# Reading an interface: a minibinder against an MD-2-related lipid-recognition protein

## The chemical problem

The target is the MD-2-related lipid-recognition domain-containing protein from Drosophila, and the binder is an 87-residue minibinder. Structures and outcomes alike are computed, not measured: the effect of each sequence change is inferred from how a structure prediction model scores the interface. Whether any of these designs really binds is unknown.

Target sequence: MAATVKFTNAVCETKNKTWVTFDRCRLRAINRNKTVLNVDLNFLHPVHTADLNFRMQKKANGYKPWLGEYTVDFCALMRKSNHPVIKILIGVFKDFSTLNHTCPYVGKQILRDFYWDPTDLTVPLPSGEYAVLLTWIFDKKPQFVTKVYFTFHQDIFKD

Starting binder sequence: DDDDDDDDEVLELKIFVEYNFQFLKKIYEEDGEDGGLSDEESKLLEKIEAKLNQKNNEEEYKELFKLIIEFMFNGDGDDDIIRIKLN

Computed backbone of the complex, before any changes:
Amino acid sequence: MAATVKFTNAVCETKNKTWVTFDRCRLRAINRNKTVLNVDLNFLHPVHTADLNFRMQKKANGYKPWLGEYTVDFCALMRKSNHPVIKILIGVFKDFSTLNHTCPYVGKQILRDFYWDPTDLTVPLPSGEYAVLLTWIFDKKPQFVTKVYFTFHQDIFKD
Amino acid sequence: DDDDDDDDEVLELKIFVEYNFQFLKKIYEEDGEDGGLSDEESKLLEKIEAKLNQKNNEEEYKELFKLIIEFMFNGDGDDDIIRIKLN
Repeated sequence: MAATVKFTNAVCETKNKTWVTFDRCRLRAINRNKTVLNVDLNFLHPVHTADLNFRMQKKANGYKPWLGEYTVDFCALMRKSNHPVIKILIGVFKDFSTLNHTCPYVGKQILRDFYWDPTDLTVPLPSGEYAVLLTWIFDKKPQFVTKVYFTFHQDIFKD
Repeated sequence: DDDDDDDDEVLELKIFVEYNFQFLKKIYEEDGEDGGLSDEESKLLEKIEAKLNQKNNEEEYKELFKLIIEFMFNGDGDDDIIRIKLN
């Protein structure tokens, strides 16, 4: 079963410039079928704990919440790298990212030329347009938000 | 009928939730760790499977998905990794 994923937009917003600033948040088309995401940010103070609020939206008549809202203890996640599900999840981004070790995180953080290879994930999303909102929470408040838009296509019978 | 689109969305959600449940079971079968699934984990998986075999509405499938995600990440005794917002 062939699947395709293409990033269509990315928005990064700091809610606290004394803690987090962005130097880059943009998509780059490599070719007609491949778009990569680049994010450069700076943590101006050490981040020892972080909650990651995850929301997914699916486009119907406008983008609507899909499958609920989840909060992940990111530092606990990174400490559990041997857990079978967590290993798969970390493997999606770790080779593209400085977010590839246990907390704390200090200074510049980079996501470089990230693309989602759907052969690494066997989850059969319905074909459609999606947005994933990530709100990063540390020092007791939301610090920054990343929202990534993409199309997902399950190509069983597509031309 | 004037609500056919709602039935299609429930069917898509059903397929998605069932697939994630089978994926979860496959991961734990392949790893075969010492102790395997605890009695409590095995009972939870059986409850999820039994509920999936019933007719469910959209909200019930969403709740089943939340249980599957919680099991996937919090499984054997670390309830701190994922917290699901219910409100």

The site is mixed. The target offers greasy side chains such as Leu77, Val85, Ile86 and Leu89, aromatic rings at Trp66 and Tyr70, and prolines at Pro84 and Pro124. Charged and polar groups lie among them: Glu69, Asp73, Lys80 and His83. A binder must bury nonpolar surface without stranding the polar groups. The starting binder meets this site with helix 1, helix 3 and strand 1, plus the loop that joins the last two. Each round below edits the parent sequence, meaning the best design so far.

## Helix 1, helix 3 and the loop to strand 1

Q: Round 1 makes two edits, F23I on helix 1 and F73K on helix 3. What happens when one aromatic ring becomes a branched aliphatic and another becomes a charged chain?

A: Predicted binding is reduced, and the parent sequence stays. In the parent, the binder's Phe73 sits against the target's Leu77, Val85, Ile86 and Leu89, while Phe23 only grazes Ile88 and Thr122. The model gives no trustworthy pose for the variant, so its new contacts can't be read. A likely reason is that Lys73 would bring a positive charge to a nonpolar pocket, though F23I is not separated from it.

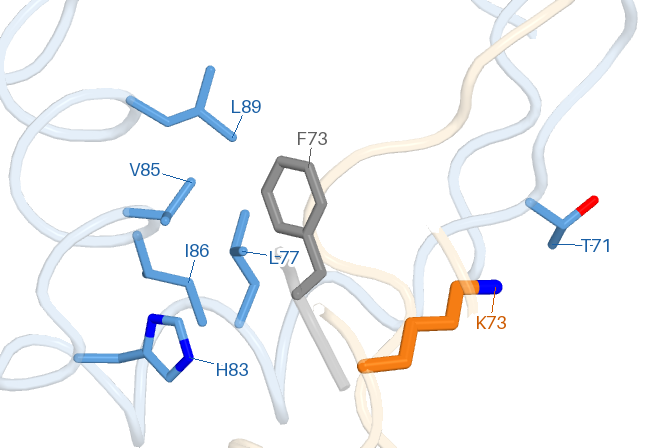
The F73K edit, with the variant laid onto the earlier design's pose, near Thr71, Leu77, His83, Val85, Ile86 and Leu89 of the target; the old side chain is gray, the new one orange and the target's residues blue. Here and below, any dashes link polar atoms that lie close in one sampled model; only those that persist from model to model count as bonds in the text.

Q: Round 2 makes four edits: F16I on helix 1, M72L on helix 3, and D80P and I81E in the loop before strand 1. How does the complex respond?

A: The set is predicted to destabilize the complex, so none of it is kept. Before the edits, Phe16 lies against the target's Trp66, Leu67, Val123, Pro124 and Leu125. Met72 touches Val85 and makes a backbone hydrogen bond to His83, and Ile81 pairs backbone to backbone with Asp73 while covering Lys80. Again the variant has no reliable pose. Glu81 would place a negative charge near Asp73, which may contribute, but four edits together can't be untangled.

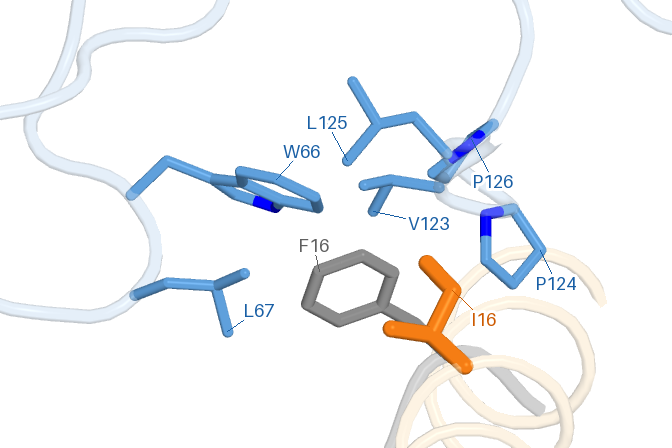
The F16I edit beside the target's Trp66, Leu67, Val123, Pro124, Leu125 and Pro126.

## The helix 1 exit and the strand edge

Q: Round 3 makes two edits: G35Y, in the loop after helix 1, and I82L, on strand 1. What do a new aromatic side chain and a reshaped aliphatic one do?

A: Predicted binding is improved, and both edits carry forward. Gly35 has no lasting contact with the target; Tyr35 rests against His83 and Pro84, and its side chain hydrogen-bonds to the backbone of Asn82. Position 82 keeps Val72 and adds Tyr70. Phe73 also shifts, giving up Val85 and Ile86 for Val72, and Met72 loses its backbone hydrogen bond to His83. Tyr suits a spot that is part polar and part nonpolar, which may explain some of the gain, but the edits are not tested apart.

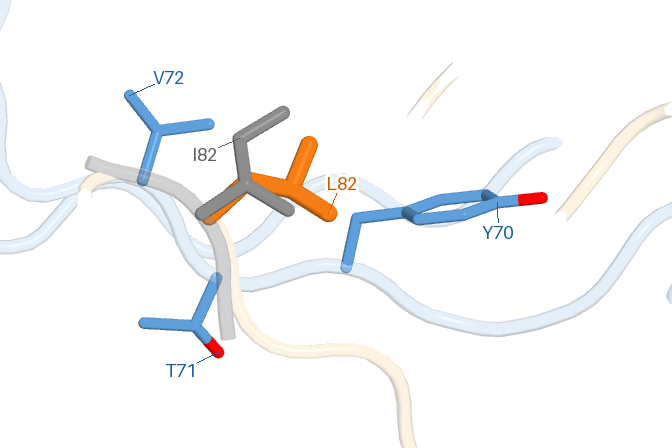
The I82L edit beside the target's Tyr70, Thr71 and Val72.

Q: Round 4 makes two edits to this new parent sequence: Y19F on helix 1 and I81L in the loop. Does a lost hydroxyl or a reshaped aliphatic chain matter here?

A: The variant is predicted to bind more weakly, and the parent sequence stands. Tyr19 hydrogen-bonds to the backbone of the target's Thr122; Phe19 cannot, though it still covers Thr122 and Pro124 and adds Val123. Leu81 keeps the backbone pairing with Asp73 and gains Val72, but leaves Lys80. The missing hydroxyl is a plausible cost, yet I81L may share the blame.

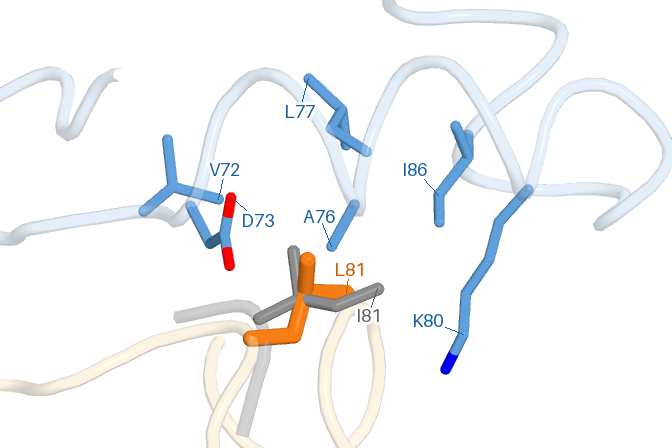
The I81L edit beside the target's Val72, Asp73, Ala76, Leu77, Lys80 and Ile86.

Q: Round 5 makes four edits: L11I, E12M and Y28W on helix 1, and R83P on strand 1. What follows from changing the helix and the strand together?

A: Predicted binding is sharply reduced, and all four edits are dropped. Met12 does widen its contact, from Pro126 alone to Pro126, Ile156 and Phe157, and Ile11 brushes Phe157. Against that, Trp28 loses the touch on Val85 that Tyr28 had. On the strand, Arg83 pairs backbone to backbone with Thr71, whereas Pro83 pairs with Asp73 instead. Proline has no backbone N-H to offer a strand partner, so disturbed pairing is a reasonable suspicion, not an isolated cause.

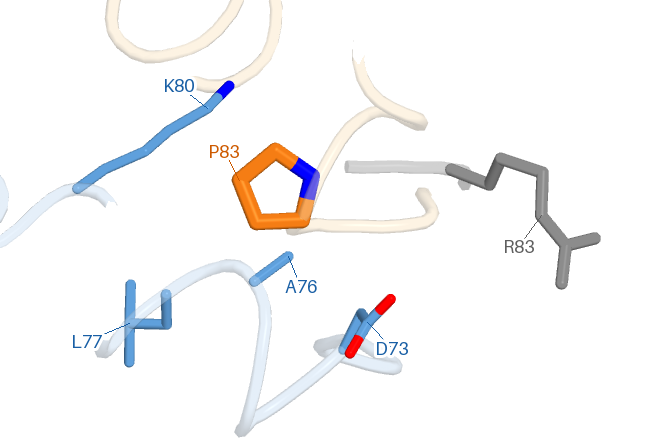
The R83P edit, with the old binder laid onto the new pose, near the target's Asp73, Ala76, Leu77 and Lys80.

Q: Round 6 makes two edits: D76W in the loop after helix 3 and R83N on strand 1. How do they fare?

A: The pair is predicted to destabilize the complex, and the parent sequence is retained. Trp76 gains a firm contact with His83 where Asp76 had only skimmed Lys80. Asn83 keeps the backbone pairing with Thr71. Meanwhile Tyr19 leaves Thr122, Tyr28 leaves Val85 and Phe73 leaves Val72. Asn also lacks the positive charge that Arg83 directs at the target's Asp51 in the starting pose, which may matter, but Trp76 could equally be at fault.

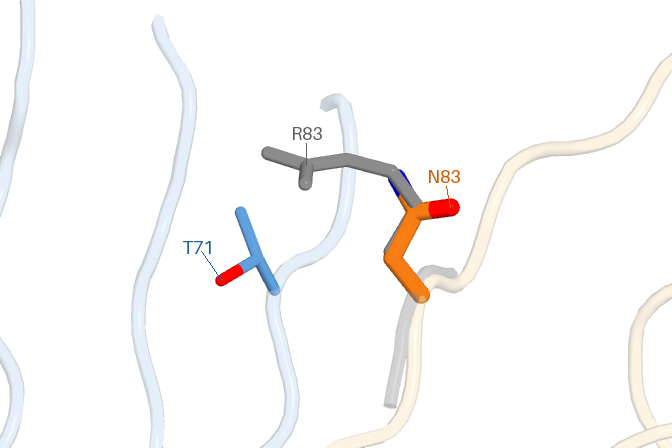
The R83N edit beside the target's Thr71.

## Side-chain size on helices 1 and 3

Q: Round 7 makes four edits: I15F on helix 1, F65M and M72S on helix 3, and L82V on strand 1. What does this mix of larger and smaller side chains do?

A: It is predicted to bind much more weakly, and nothing is carried forward. Phe15 trades Ile156 for Phe157. Met65 only skims Leu67, which Phe65 had held firmly, and Val82 is left with glancing touches on Tyr70, Thr71 and Val72. Ser72 still reaches Val85. Smaller side chains at 65 and 82 probably bury less nonpolar surface, though the round can't rank the four edits.

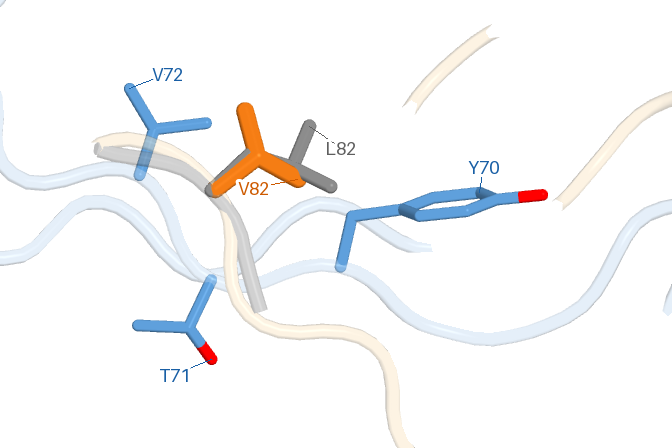
The L82V edit beside the target's Tyr70, Thr71 and Val72.

Q: Round 8 makes four edits: F23V and Y28T on helix 1, and K66V and F73V on helix 3. What becomes of the contacts when all four residues change?

A: A large loss of predicted binding follows, and the parent sequence remains. Val23 gives up Ile88, Thr28 gives up Val85, and Val66 gives up Tyr70. Phe73 had filled the space against Val72, Leu77 and Leu89; Val73 makes only light contact with Val85, Ile86 and Leu89. Valine is much smaller than phenylalanine, so underfilled pockets are a fair inference, shared across the set.

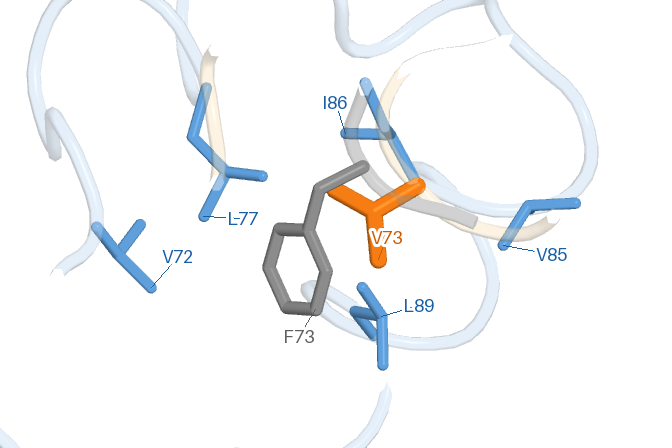
The F73V edit beside the target's Val72, Leu77, Val85, Ile86 and Leu89.

## Helix 1 along Pro84 and Val85

Q: Round 9 makes two edits on helix 1: I15P and D31V. One puts a proline within the helix, and the other replaces a charge with a nonpolar chain. What is the result?

A: The variant is predicted to bind more tightly, and both edits join the parent sequence. Val31 settles against the target's Pro84, which Asp31 had only brushed, and a nonpolar chain fits that neighbor better than a charge. Pro15 loses Ile156 and gains nothing itself, while Leu13 picks up Trp66. The contacts don't explain why a proline is acceptable at 15, or whether it helps.

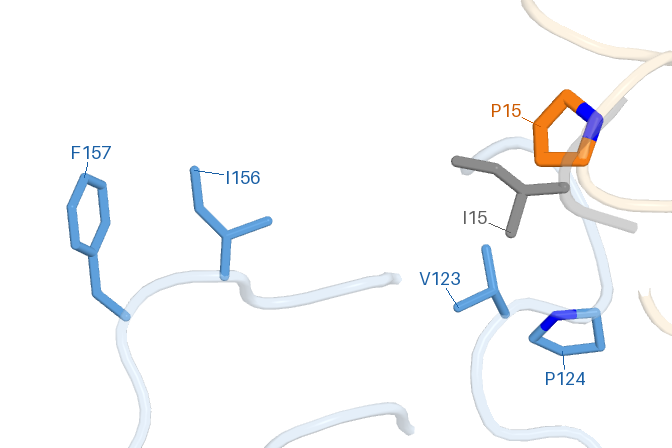
The I15P edit beside the target's Val123, Pro124, Ile156 and Phe157.

Q: Round 10 makes four edits: I27V and V31H on helix 1, K62R on helix 3, and D76N in the loop. Do they add to the parent sequence or detract from it?

A: They are predicted to stabilize the complex, and all four are kept. Val27 holds Pro84 and Val85 but drops Ile88, His31 stays on Pro84, and Arg62 makes only light contact. Asn76 exchanges a salt bridge with Lys80 for a hydrogen bond and packing with His83. Nearby, Tyr28 also reaches His83, and Tyr35 hydrogen-bonds to the backbone of Asn82. Asn is polar and uncharged, a sensible partner for His83, but the gain belongs to the group.

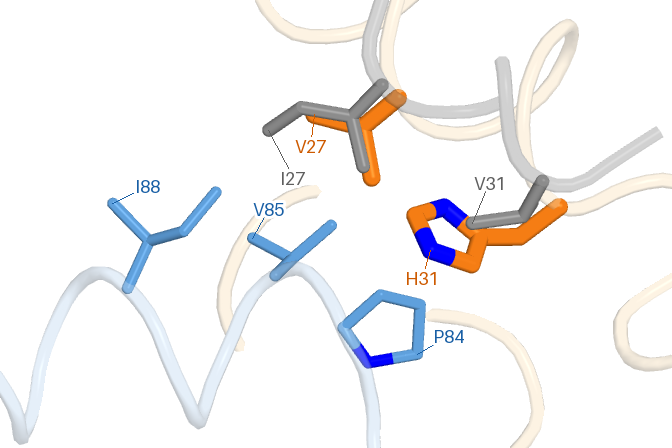
The I27V and V31H edits beside the target's Pro84, Val85 and Ile88.

Q: Round 11 makes two edits on helix 1: F23L and V27L. Can leucine serve at both places?

A: Predicted binding falls heavily, and the parent sequence is unchanged. Leu23 loses the contact with Ile88 that Phe23 makes. Leu27 reaches Ile88 but leaves Pro84. Farther along, Tyr28 and Asn76 both come away from His83. Leucine lacks phenylalanine's ring, which may be why it can't replace it at 23, but V27L is not tested alone.

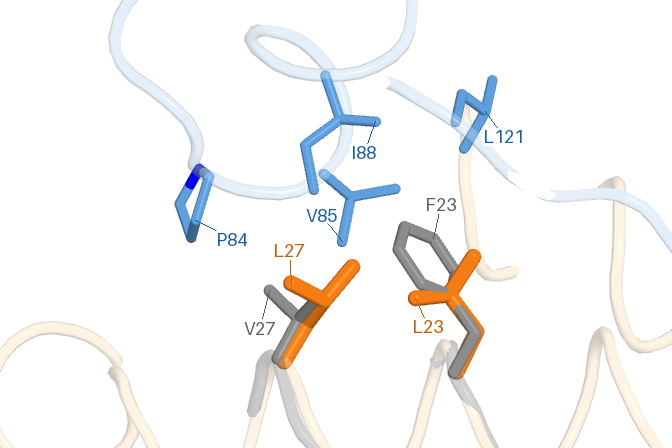
The V27L and F23L edits beside the target's Pro84, Val85, Ile88 and Leu121.

## The Trp66 to Pro126 surface and the Asp73 edge

Q: Round 12 makes two edits: F16I on helix 1 and M72L on helix 3. How does the interface take them?

A: The pair is predicted to destabilize the complex strongly, and neither edit is adopted. Phe16 covers Leu67, Pro124 and Leu125; Ile16 turns up against Trp66 and Val123 instead. Leu72 keeps Val85, just as Met72 did. Tyr28 loses both His83 and Val85. The loss of an aromatic ring at 16 looks the likelier problem, since the contact at 72 is unchanged, but this is inference.

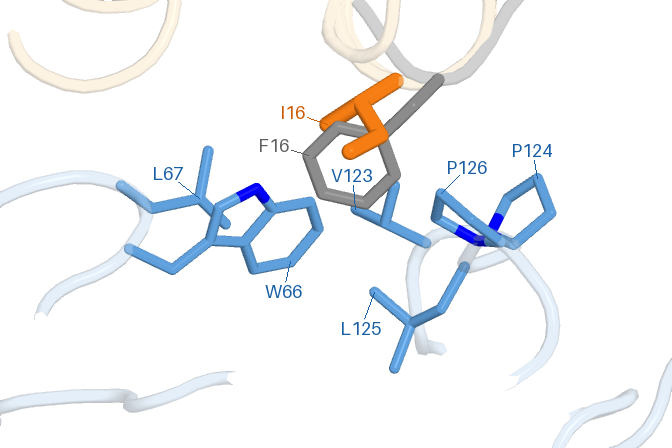
The F16I edit beside the target's Trp66, Leu67, Val123, Pro124, Leu125 and Pro126.

Q: Round 13 makes four edits: L13I and L24I on helix 1, F65Y on helix 3 and I81T in the loop. What do these modest-looking changes do?

A: Predicted binding is much reduced, and the parent sequence stays. Ile13 moves from Trp66 to Leu67, Ile24 loses a faint touch on Val85, and Tyr65 keeps Leu67 but not Tyr70. Thr81 retains its backbone pairing with Asp73 and its contact with Ala76, yet gives up Leu77 and Lys80. Threonine is smaller and more polar than isoleucine, which may hurt here, alongside the other three edits.

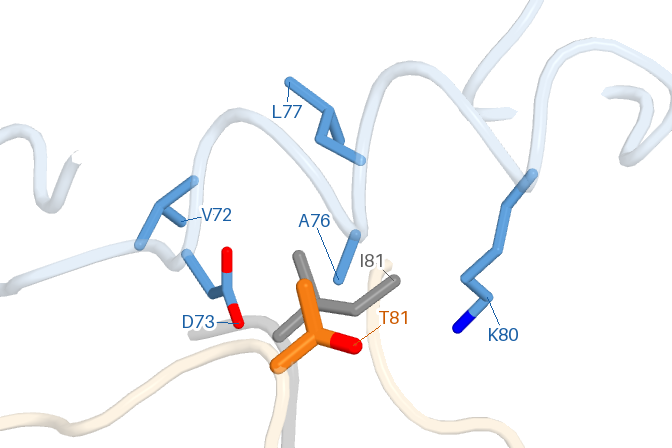
The I81T edit beside the target's Val72, Asp73, Ala76, Leu77 and Lys80.

Q: Round 14 makes four edits: F16I and Y28M on helix 1, I81L in the loop and L82I on strand 1. Is one nonpolar side chain as good as another?

A: Not by this prediction: the variant is expected to bind far more weakly, and it is set aside. Ile16 shifts to Trp66, Pro126 and Phe157. Tyr28 had hydrogen-bonded to His83 and covered Val85; Met28 touches only Pro84, having no hydroxyl to offer. Leu81 keeps its pairing with Asp73 but leaves Lys80, while Ile82 holds the same Tyr70 and Val72. The lost hydrogen bond is one plausible cost among several.

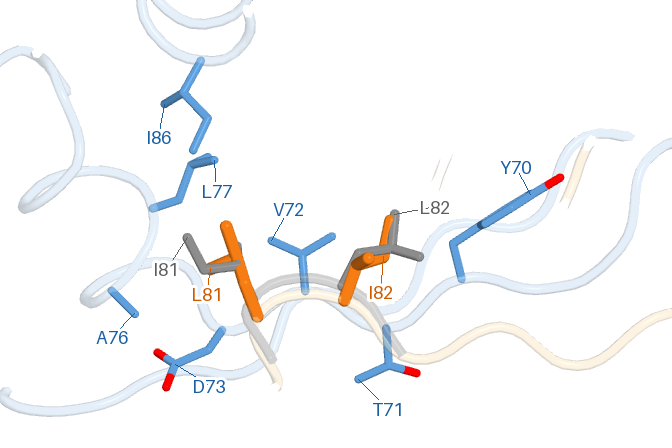
The I81L and L82I edits beside the target's Tyr70, Thr71, Val72, Asp73, Ala76, Leu77 and Ile86.

Q: Round 15 makes two edits: M72L on helix 3 and I81E in the loop. What does a negative charge do at this edge?

A: The complex is predicted to be strongly destabilized, and the parent sequence holds. Leu72 again keeps Val85. Glu81 loses the backbone pairing with Asp73 and the contacts with Leu77 and Lys80, leaving a faint touch on Ala76. Backbone hydrogen bonds to Lys80 from Phe73 and Gly75 vanish too. Repulsion between Glu81 and the target's Asp73 is a reasonable explanation.

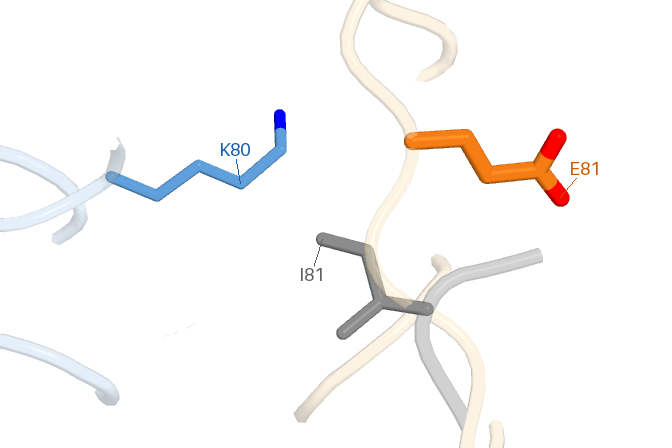
The I81E edit, with the old binder laid onto the new pose, near the target's Lys80.

## The end of helix 1 and the Tyr70 face

Q: Round 16 makes two edits: D34F, at the end of helix 1, and F71L on helix 3. Does an extra aromatic ring help?

A: Predicted binding drops steeply, and both edits are rejected. Phe34 does find Asn82, His83 and Pro84, where Asp34 had no lasting contact. But Val27 leaves Pro84, and Tyr28 loses its hydrogen bond and packing with His83. New contact may thus come at the expense of old. Position 71 doesn't touch the target before or after, so its part is unclear.

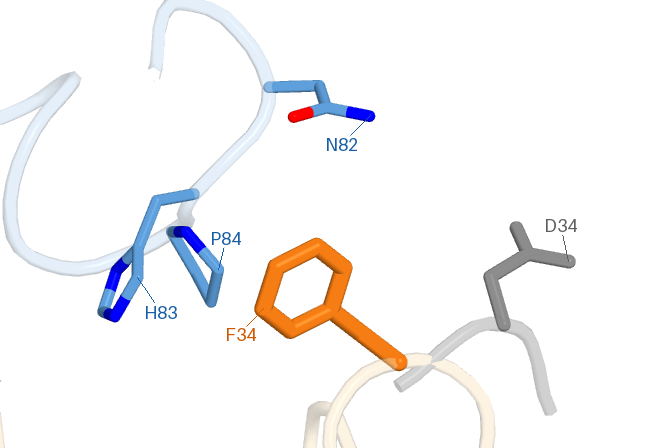
The D34F edit beside the target's Asn82, His83 and Pro84.

Q: Round 17 makes two edits: L13V on helix 1 and K66Y on helix 3. Can these two contacts be broadened?

A: They can, yet the variant is predicted to bind more weakly, and the parent sequence stays. Val13 touches Leu67 as well as Trp66, and Tyr66 adds Gly68 to Tyr70. Elsewhere, Asn76 loses His83 and Gly75 loses its backbone hydrogen bond to Lys80. The local contacts don't account for the result; the losses around the loop may.

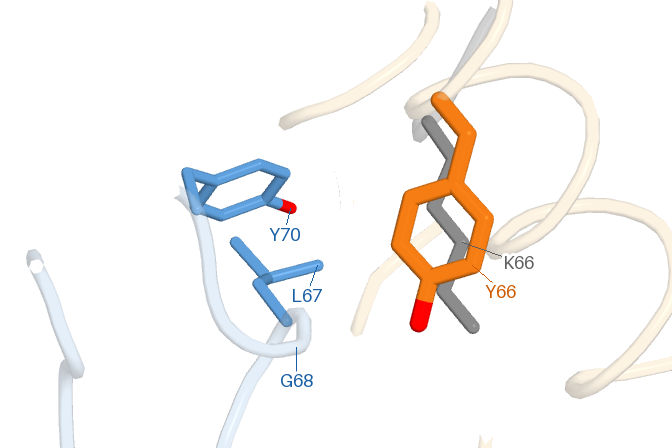
The K66Y edit beside the target's Leu67, Gly68 and Tyr70.

## What this target wants from a binder

The best design is therefore the parent sequence left by round 10. It carries G35Y, I82L, I15P, I27V, K62R and D76N, plus histidine at 31, and is predicted to bind far more tightly than the starting design.

Final binder sequence: DDDDDDDDEVLELKPFVEYNFQFLKKVYEEHGEDYGLSDEESKLLEKIEAKLNQKNNEEEYRELFKLIIEFMFNGNGDDDILRIKLN

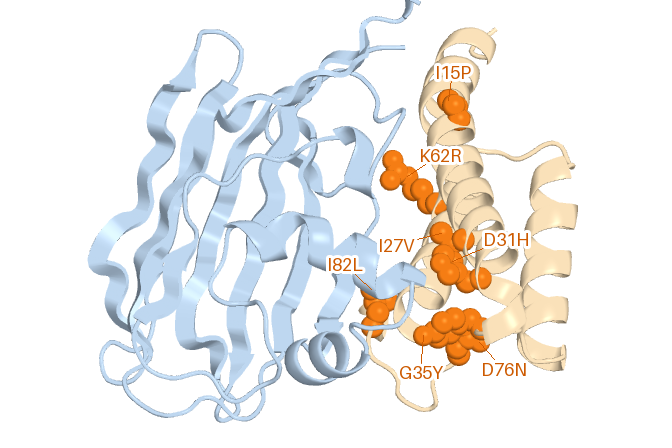
The whole final complex, with the target pale blue, the binder pale orange and the side chains that differ from the start shown as orange spheres.

The predictions favor aromatic side chains at three nonpolar contacts: Phe16 against Leu67, Pro124 and Leu125; Phe23 against Ile88; and Phe73 against Val72, Leu77 and Leu89. Every replacement tried there comes in a losing set, though always with other edits. Tyr28 and Tyr35 combine a ring with a hydroxyl near His83 and Asn82, and Asn76 adds an uncharged polar partner for His83. Along Pro84, valine at 27 and histidine at 31 belong to the favored design.

At the strand edge, the predictions favor isoleucine at 81, leucine at 82 and arginine at 83, which pair with or cover the stretch from Tyr70 to Lys80. Leucine, threonine and glutamate at 81 all appear in losing sets, as do proline and asparagine at 83. The advice is to avoid a negative charge beside Asp73, a charge in the Phe73 pocket, and undersized side chains where a ring is buried. A new contact also deserves suspicion until the old ones are checked, because several losing sets gain contacts too. Most edits were tested in company, so these are leanings, not proofs.